# Substitutions in a minibinder against a Flammeovirga DUF4177 protein

The target is a DUF4177 domain-containing protein from Flammeovirga. Its site combines a helix bearing acidic and hydrophobic side chains with neighbouring strands and loops.

Target sequence: MYKTVHLKTKKESRRTTSDRLRSVKVSGEETSASVDECIQAHAAEGFKLVSITPLVSASSSNVGTGGWGFSYTEGLVIVFEK

Starting binder, 75 residues: SEYNLNSPGAALVDQIDDPDVREFVRAARRKKNPERRRARLLVMLALLEGSPADGAEQRRMRREYIAIIRELLRQ

Predicted complex (target, then binder):
Amino acid sequence: MYKTVHLKTKKESRRTTSDRLRSVKVSGEETSASVDECIQAHAAEGFKLVSITPLVSASSSNVGTGGWGFSYTEGLVIVFEK
Amino acid sequence: SEYNLNSPGAALVDQIDDPDVREFVRAARRKKNPERRRARLLVMLALLEGSPADGAEQRRMRREYIAIIRELLRQ
Repeated sequence: MYKTVHLKTKKESRRTTSDRLRSVKVSGEETSASVDECIQAHAAEGFKLVSITPLVSASSSNVGTGGWGFSYTEGLVIVFEK
Repeated sequence: SEYNLNSPGAALVDQIDDPDVREFVRAARRKKNPERRRARLLVMLALLEGSPADGAEQRRMRREYIAIIRELLRQ
């Protein structure tokens, strides 16, 4: 039995310096903490982690311009198996 | 100097130049639960794979960090 969970990434709110516009930074620590809570809750129901994949939902395809990917990784797709 | 070859994971983590990535991976390695260690490494791997790399140098660094994390996952 498989279960799929979509988790939003946590964003860093501390962009105070030079490039405050599109420089959205994903917080690896806060995102990992959210994933950890999710894994623990599902482990309590007998699920085991199978995979974690980035969810990419950009409408622009200009790779390499620096602007394409910053709002790009909105979440993680987490797959569990029981 | 290469030191204890019985700690190949520690040597791999030392190759990570970015201090945020390096510390994230070191914190993962300190977790007692092997499934939790694996999950944290998988999160970093997913974030690296989903991140754009603007320029050849950043693409090379991303490739290197992905390779290191995949190797850590094999160990």

All structures and binding effects here are computed predictions, not experimental findings. Each mutant is made from the baseline, the best design so far. Target residues are labelled as such; all others are the binder's.

## p.Asp20Glu + p.Leu47Asn

Q: Is this pair predicted to strengthen or weaken binding?

A: To weaken it. In the baseline, Asp20 grazes target Lys25 and Leu47 rests against target Val26; the mutant cannot be placed reliably. A polar amide may suit that valine poorly, though neither substitution is tested alone.

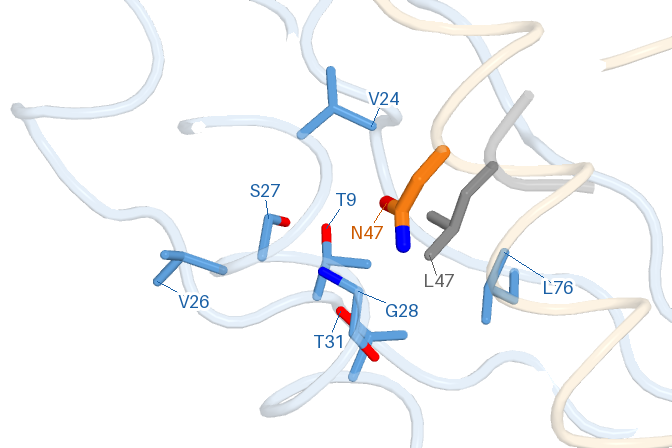
Binder p.Leu47Asn, old side chain gray and new orange, with target Val24, Val26 and Thr31 in blue. Dashes in these pictures mark polar contacts in a single prediction; the text follows the consensus of the predictions, so the two can differ.

## p.Phe24Tyr + p.Arg36Leu

Q: How does this mutant compare with the baseline in predicted affinity?

A: It outperforms the baseline and replaces it. Tyr24 keeps phenylalanine's packing against target Gly28 and Glu29 and hydrogen-bonds to target Ser32. Leu36 trades arginine's hydrogen bond to target Gln40 for packing against target Asp36 and Ile39. The binder shifts, Lys31 gaining a salt bridge to target Asp36 and Arg40 losing one to target Glu29. Either substitution could be responsible.

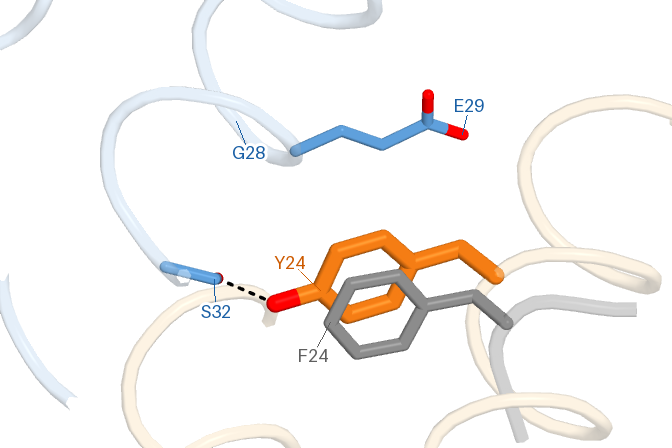
Binder p.Phe24Tyr with target Gly28, Glu29 and Ser32.

## p.Arg40Lys

Q: Should this substitution make the binder stick better?

A: No, predicted binding worsens. Arg40 lies against target Ser32 and pairs with target Asp36; with lysine, no dependable arrangement emerges. The charge is conserved, so arginine's reach or forked hydrogen-bonding group probably matters.

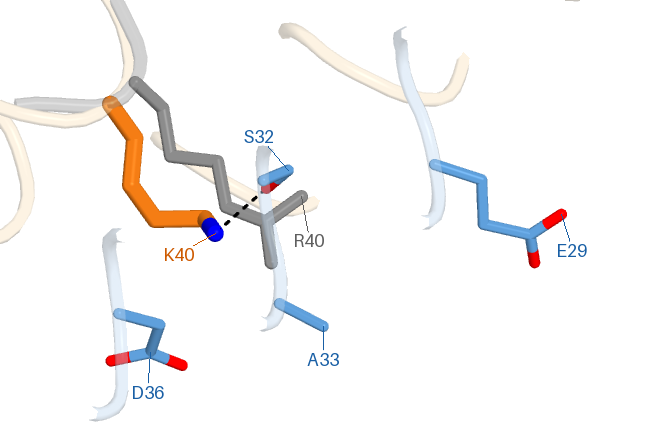
Binder p.Arg40Lys with target Glu29, Ser32 and Asp36.

## p.Arg40Lys + p.Leu42Gln

Q: How does this pair change predicted affinity?

A: It lowers it sharply. The binder's placement becomes uncertain. The drop exceeds that with lysine alone, suggesting that polar glutamine replaces Leu42 poorly against target Ile52.

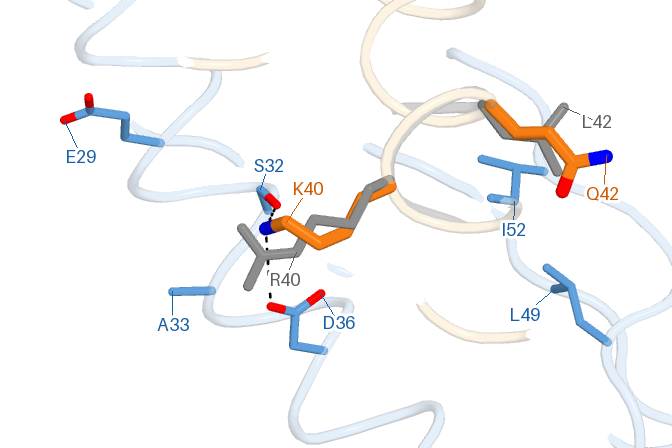
Binder p.Arg40Lys + p.Leu42Gln with target Ser32, Asp36 and Ile52.

## p.Arg40Lys + p.Gln58Thr

Q: Do we expect stronger or weaker binding?

A: Much weaker, by prediction, with no trustworthy docking. Gln58, in the fourth helix, has no lasting target contact, so contacts do not explain the cost beyond losing Arg40.

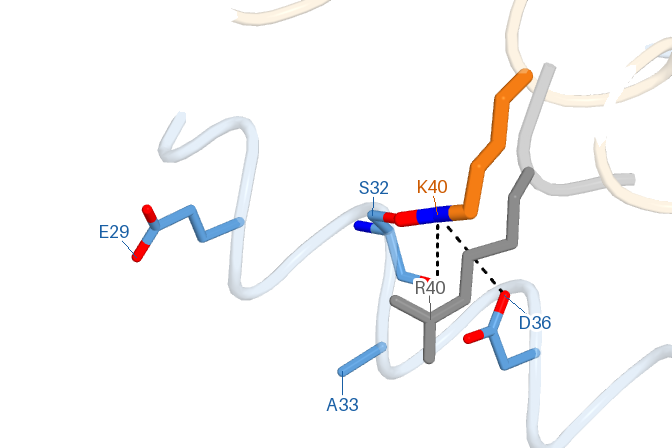
Binder p.Arg40Lys with target Ser32, Ala33 and Asp36.

## p.Leu36Tyr

Q: How does this mutant's modelled affinity compare with the baseline's?

A: It falls far short. Leu36 fits against target Asp36 and Ile39, whereas the mutant finds no convincing position. The aromatic ring may be the wrong shape for this helical surface.

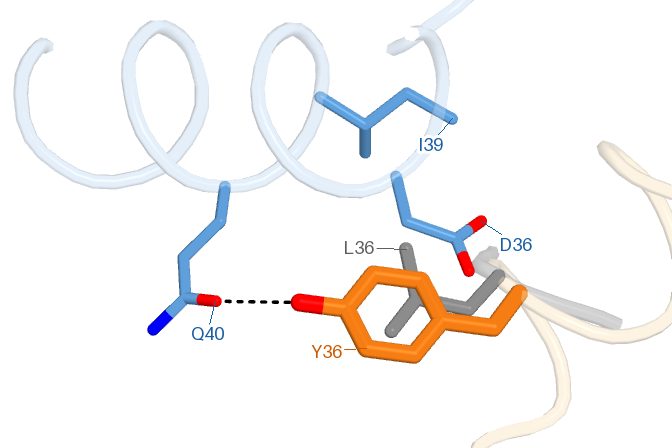
Binder p.Leu36Tyr with target Asp36, Ile39 and Gln40.

## p.Asp54Tyr

Q: Does tyrosine here help the binder stick?

A: No, predicted binding stays roughly level, and the baseline stands. Loop residue Asp54 has no regular partner, while Tyr54 reaches target Trp68 and Gly69. Leu47 meanwhile loses target Val24, perhaps offsetting the gain.

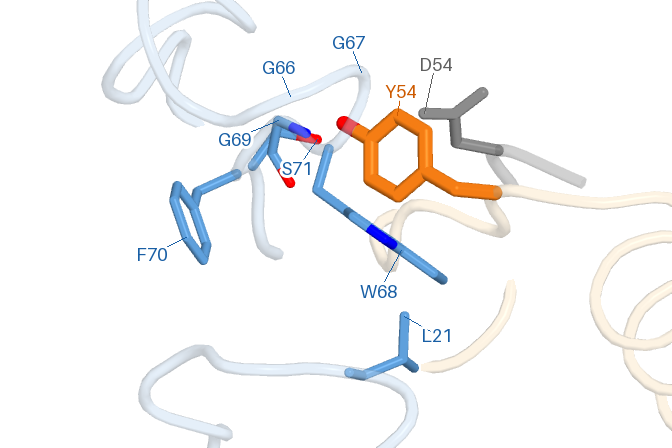
Binder p.Asp54Tyr with target Trp68 and Gly69.

## p.Ala53Ser

Q: What does this substitution do to predicted affinity?

A: It leaves it about unchanged and is not kept. Neither side chain engages the target consistently from this loop.

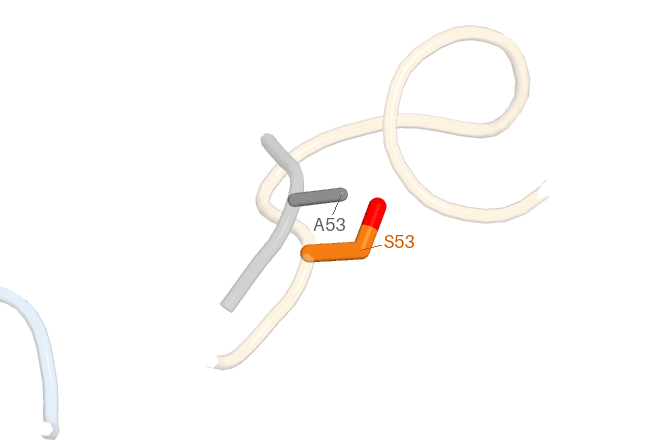
Binder p.Ala53Ser, with no target residue near enough to draw.

## p.Glu35Tyr + p.Leu42Tyr

Q: Are these tyrosines predicted to strengthen or weaken binding?

A: To weaken it greatly, leaving the complex ill-defined. In the baseline, Glu35 lies along target Ile39 and Leu49, hydrogen-bonding to the latter's backbone, and Leu42 meets target Ile52. Either ring could disrupt that fit.

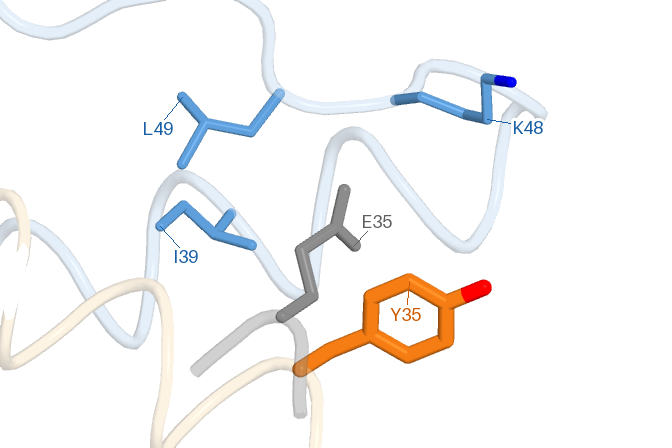
Binder p.Glu35Tyr with target Ile39, Lys48 and Leu49.

## p.Leu36Val + p.Glu49Lys

Q: Where does this mutant stand against the baseline?

A: Far below it in predicted affinity, with no reliable placement. Valine may be too short to reproduce leucine's contact with target Asp36 and Ile39. Glu49 only brushes target Pro54, but its charge reversal could also contribute.

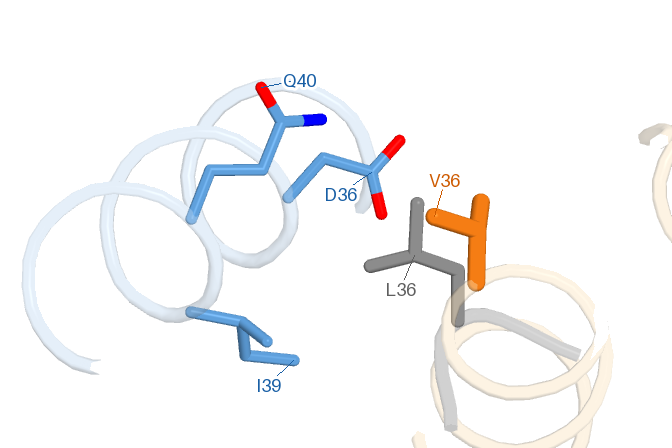
Binder p.Leu36Val with target Asp36, Ile39 and Gln40.

## p.Leu47Ile

Q: Does this isomer make the binder stick better?

A: Yes, predicted binding improves greatly, giving a new baseline. Leu47 contacts target Val24 and Thr73; Ile47 instead settles against target Val26. Branching nearer the backbone may fit this hydrophobic spot better, even though Asp20 loses target Lys25 and Tyr24 loses target Glu29.

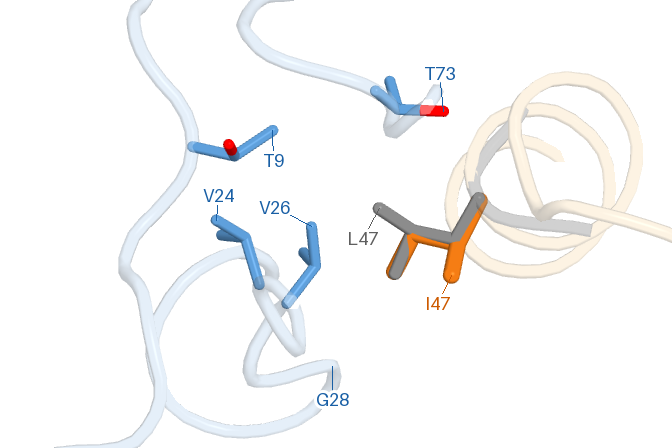
Binder p.Leu47Ile with target Val24, Val26 and Thr73.

## p.Ala39Val

Q: How does valine here change modelled affinity?

A: It lowers it steeply. Ala39 lightly touches target Val35, Ile39, Leu49 and Ile52; Val39 presses against target Ile39. Bonds form elsewhere, but Lys31 loses its salt bridge and Glu35 its bond to the target backbone. The extra bulk plausibly wedges this end of the helix away.

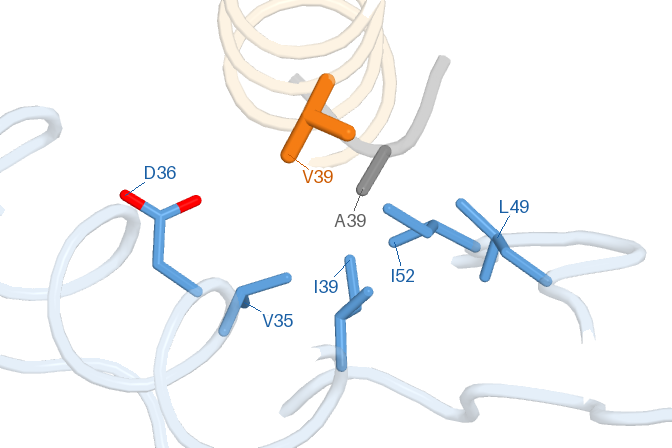
Binder p.Ala39Val with target Val35, Ile39, Leu49 and Ile52.

## p.Arg40Lys + p.Ala46Asn

Q: Should this pair strengthen or weaken binding?

A: It is predicted to weaken it severely, with no clear docking. Ala46 sits against target Pro54, its backbone bonded to target Thr73. Asparagine may crowd that close approach, compounding the loss of Arg40.

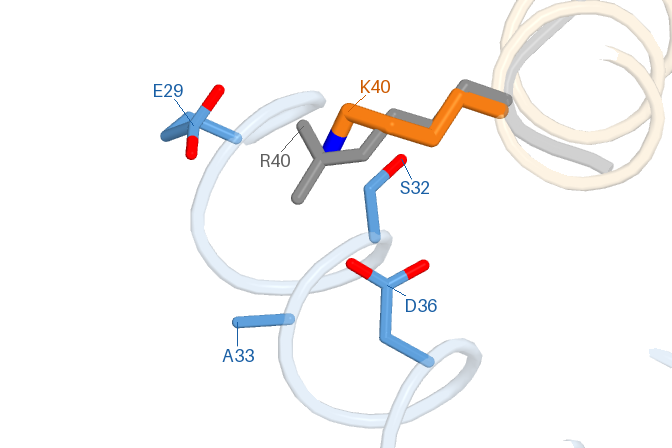
Binder p.Arg40Lys, overlaid on the earlier design's pose, with target Glu29, Ser32 and Asp36.

## p.Arg38Gln + p.Gly50Asn

Q: How does this mutant measure up to the baseline?

A: Its computed affinity falls well behind. Arg38 hydrogen-bonds to the backbone of target Leu49 and Val50; the shorter Gln38 disengages. Gly50's backbone bonds to target Ser71 and Tyr72, whereas Asn50 leans on target Val56 and Tyr72 and bonds to target Thr73. Either set of lost bonds could explain the large drop.

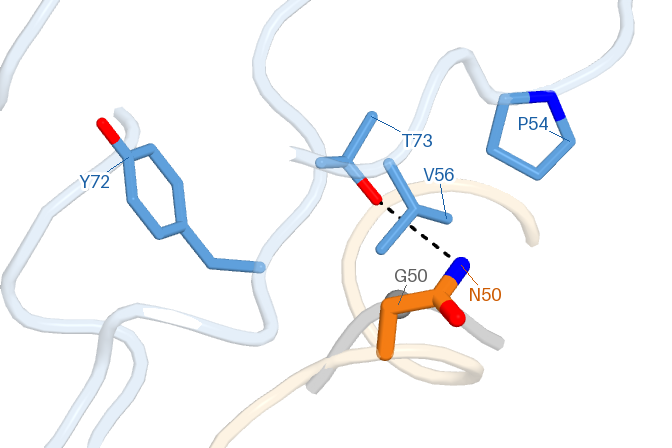
Binder p.Gly50Asn with target Val56, Tyr72 and Thr73.

## p.Glu35Tyr + p.Ser51Asn

Q: Does this pair improve the binder's hold?

A: No, predicted binding is much worse. Tyr35 gives up glutamate's contacts with target Ile39 and Leu49 and merely skims target Lys48, while Arg38 loses its bonds to the target backbone. Position 51 grazes target Ser71 either way, so tyrosine is the likelier, though unproven, cause.

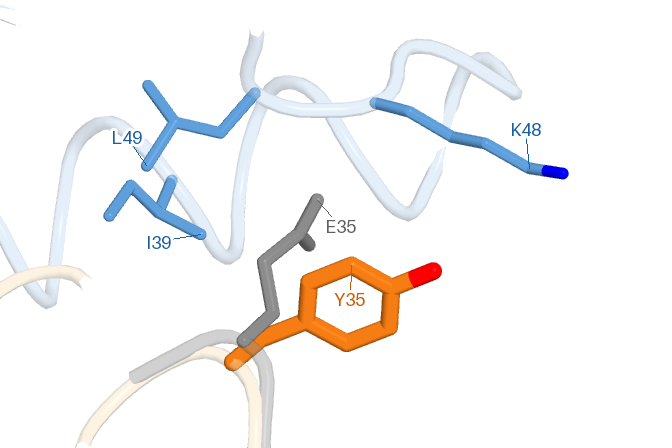
Binder p.Glu35Tyr with target Ile39, Lys48 and Leu49.

## p.Leu36Ala + p.Val43Ser

Q: How do these smaller side chains change affinity?

A: They are predicted to lower it greatly, and the binder's position becomes doubtful. Leu36 covers target Asp36 and Ile39, and Val43 covers target Thr31 and Val35. Trimming both presumably strips hydrophobic packing from the target helix.

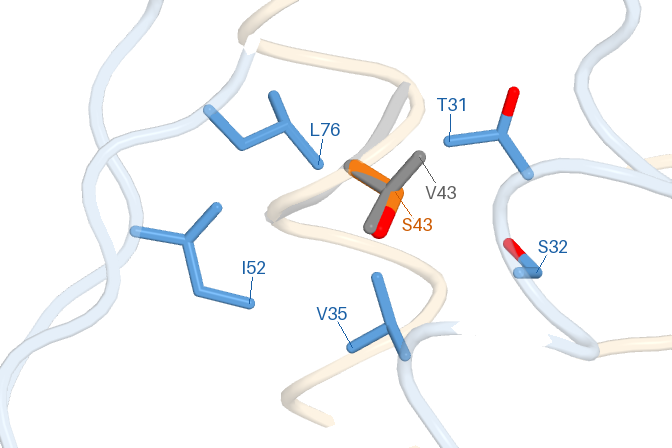
Binder p.Val43Ser, overlaid on the earlier design's pose, with target Thr31 and Val35.

## p.Glu35Asp + p.Leu36Tyr

Q: Is binding predicted to tighten or loosen?

A: To loosen greatly. The shorter Asp35 scarcely reaches target Leu49, Tyr36 keeps target Ile39 but not target Asp36, and Lys31 loses its salt bridge. Tyr36 is already costly alone in an earlier baseline, so aspartate's share is unclear.

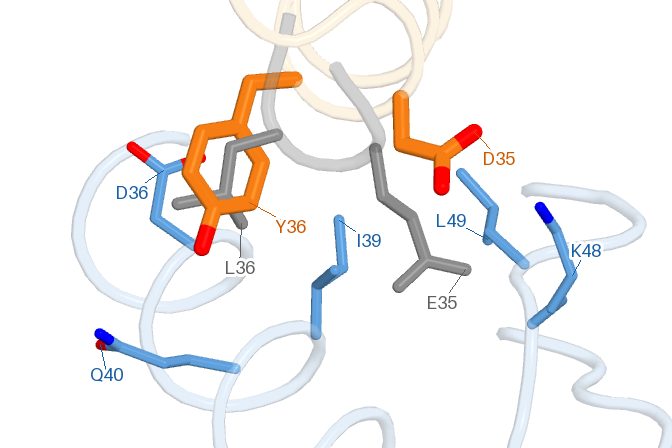
Binder p.Glu35Asp + p.Leu36Tyr with target Asp36, Ile39 and Leu49.

## p.Ala39Gly + p.Pro52Thr

Q: How does this mutant compare with the baseline?

A: It comes out ahead in predicted affinity, and both substitutions are kept. Gly39, like alanine, makes only glancing contact. Pro52 just brushes target Ser71, but Thr52 hydrogen-bonds to that residue's backbone and side chain. Threonine supplies a backbone NH and a hydroxyl that proline lacks. Glu35 also gains target Lys48, and Ile47's backbone bonds to target Thr73. The credit cannot be divided between the substitutions.

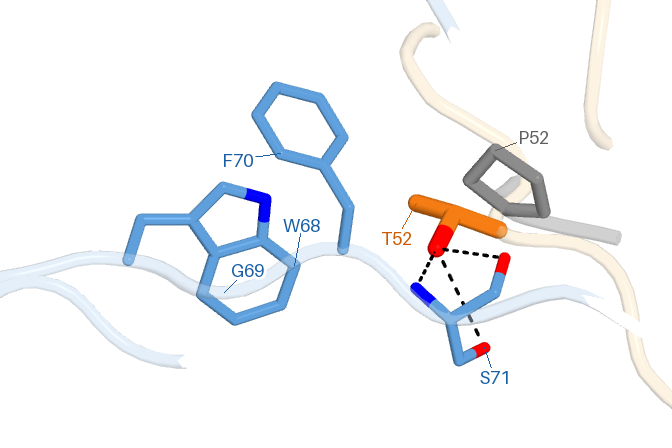
Binder p.Pro52Thr with target Phe70 and Ser71.

## p.Leu42Val + p.Thr52Asn

Q: Does this pair make the binder stick better?

A: No, modelled binding is far worse. Val42 retains target Ile52 and adds target Pro54, but Asn52 exchanges the bonds to target Ser71 for faint contact with target Arg20 and Phe70. The binder shifts, and Tyr24 and Glu35 lose packing. Either substitution may contribute.

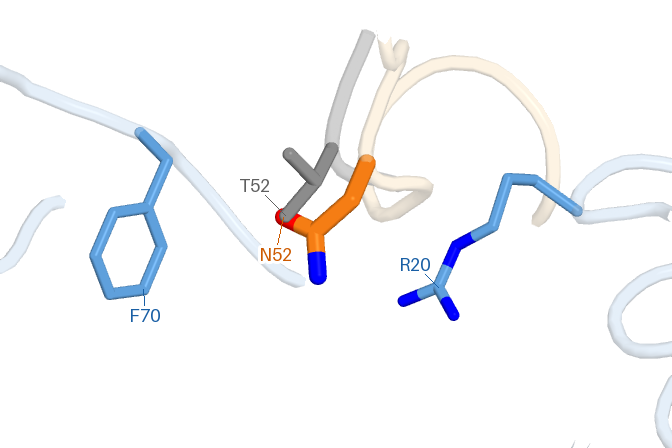
Binder p.Thr52Asn, the old binder overlaid on the new pose, with target Arg20 and Phe70.

## What this target wants

The best design carries p.Phe24Tyr + p.Arg36Leu + p.Ala39Gly + p.Leu47Ile + p.Pro52Thr. It is predicted to bind far better than the start, with a confidently modelled interface.

Final sequence: SEYNLNSPGAALVDQIDDPDVREYVRAARRKKNPELRRGRLLVMLAILEGSTADGAEQRRMRREYIAIIRELLRQ

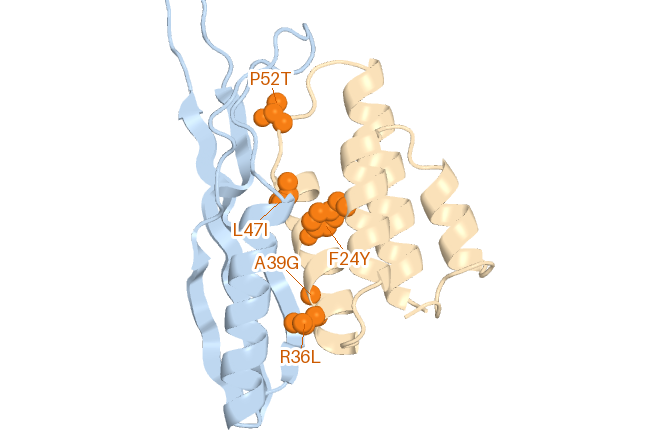
The final complex, target pale blue and binder pale orange, with side chains changed from the start as orange spheres.

The predictions favor closely fitted aliphatic side chains along the binder's third helix: Leu36 against target Ile39, Leu42 against target Ile52, Val43 against target Val35, and Ile47 against target Val26. Between and beyond them, they favor very small residues at 39 and, less certainly, at 46 and 50.

Polar contacts surround this core. Arg40 pairs with target Glu29 and Asp36, Lys31 also pairs with that aspartate, and Tyr24 bonds to target Ser32. Glu35 and Arg38 hold the target backbone around its Leu49, while Gly50 and Thr52 hold the strand around target Ser71.

The clearest things to avoid are lysine at 40, tyrosine at 36 and valine at 39, each predicted to weaken binding alone. Paired substitutions also caution against making the core polar or sacrificing hydrogen bonds to the target's strands.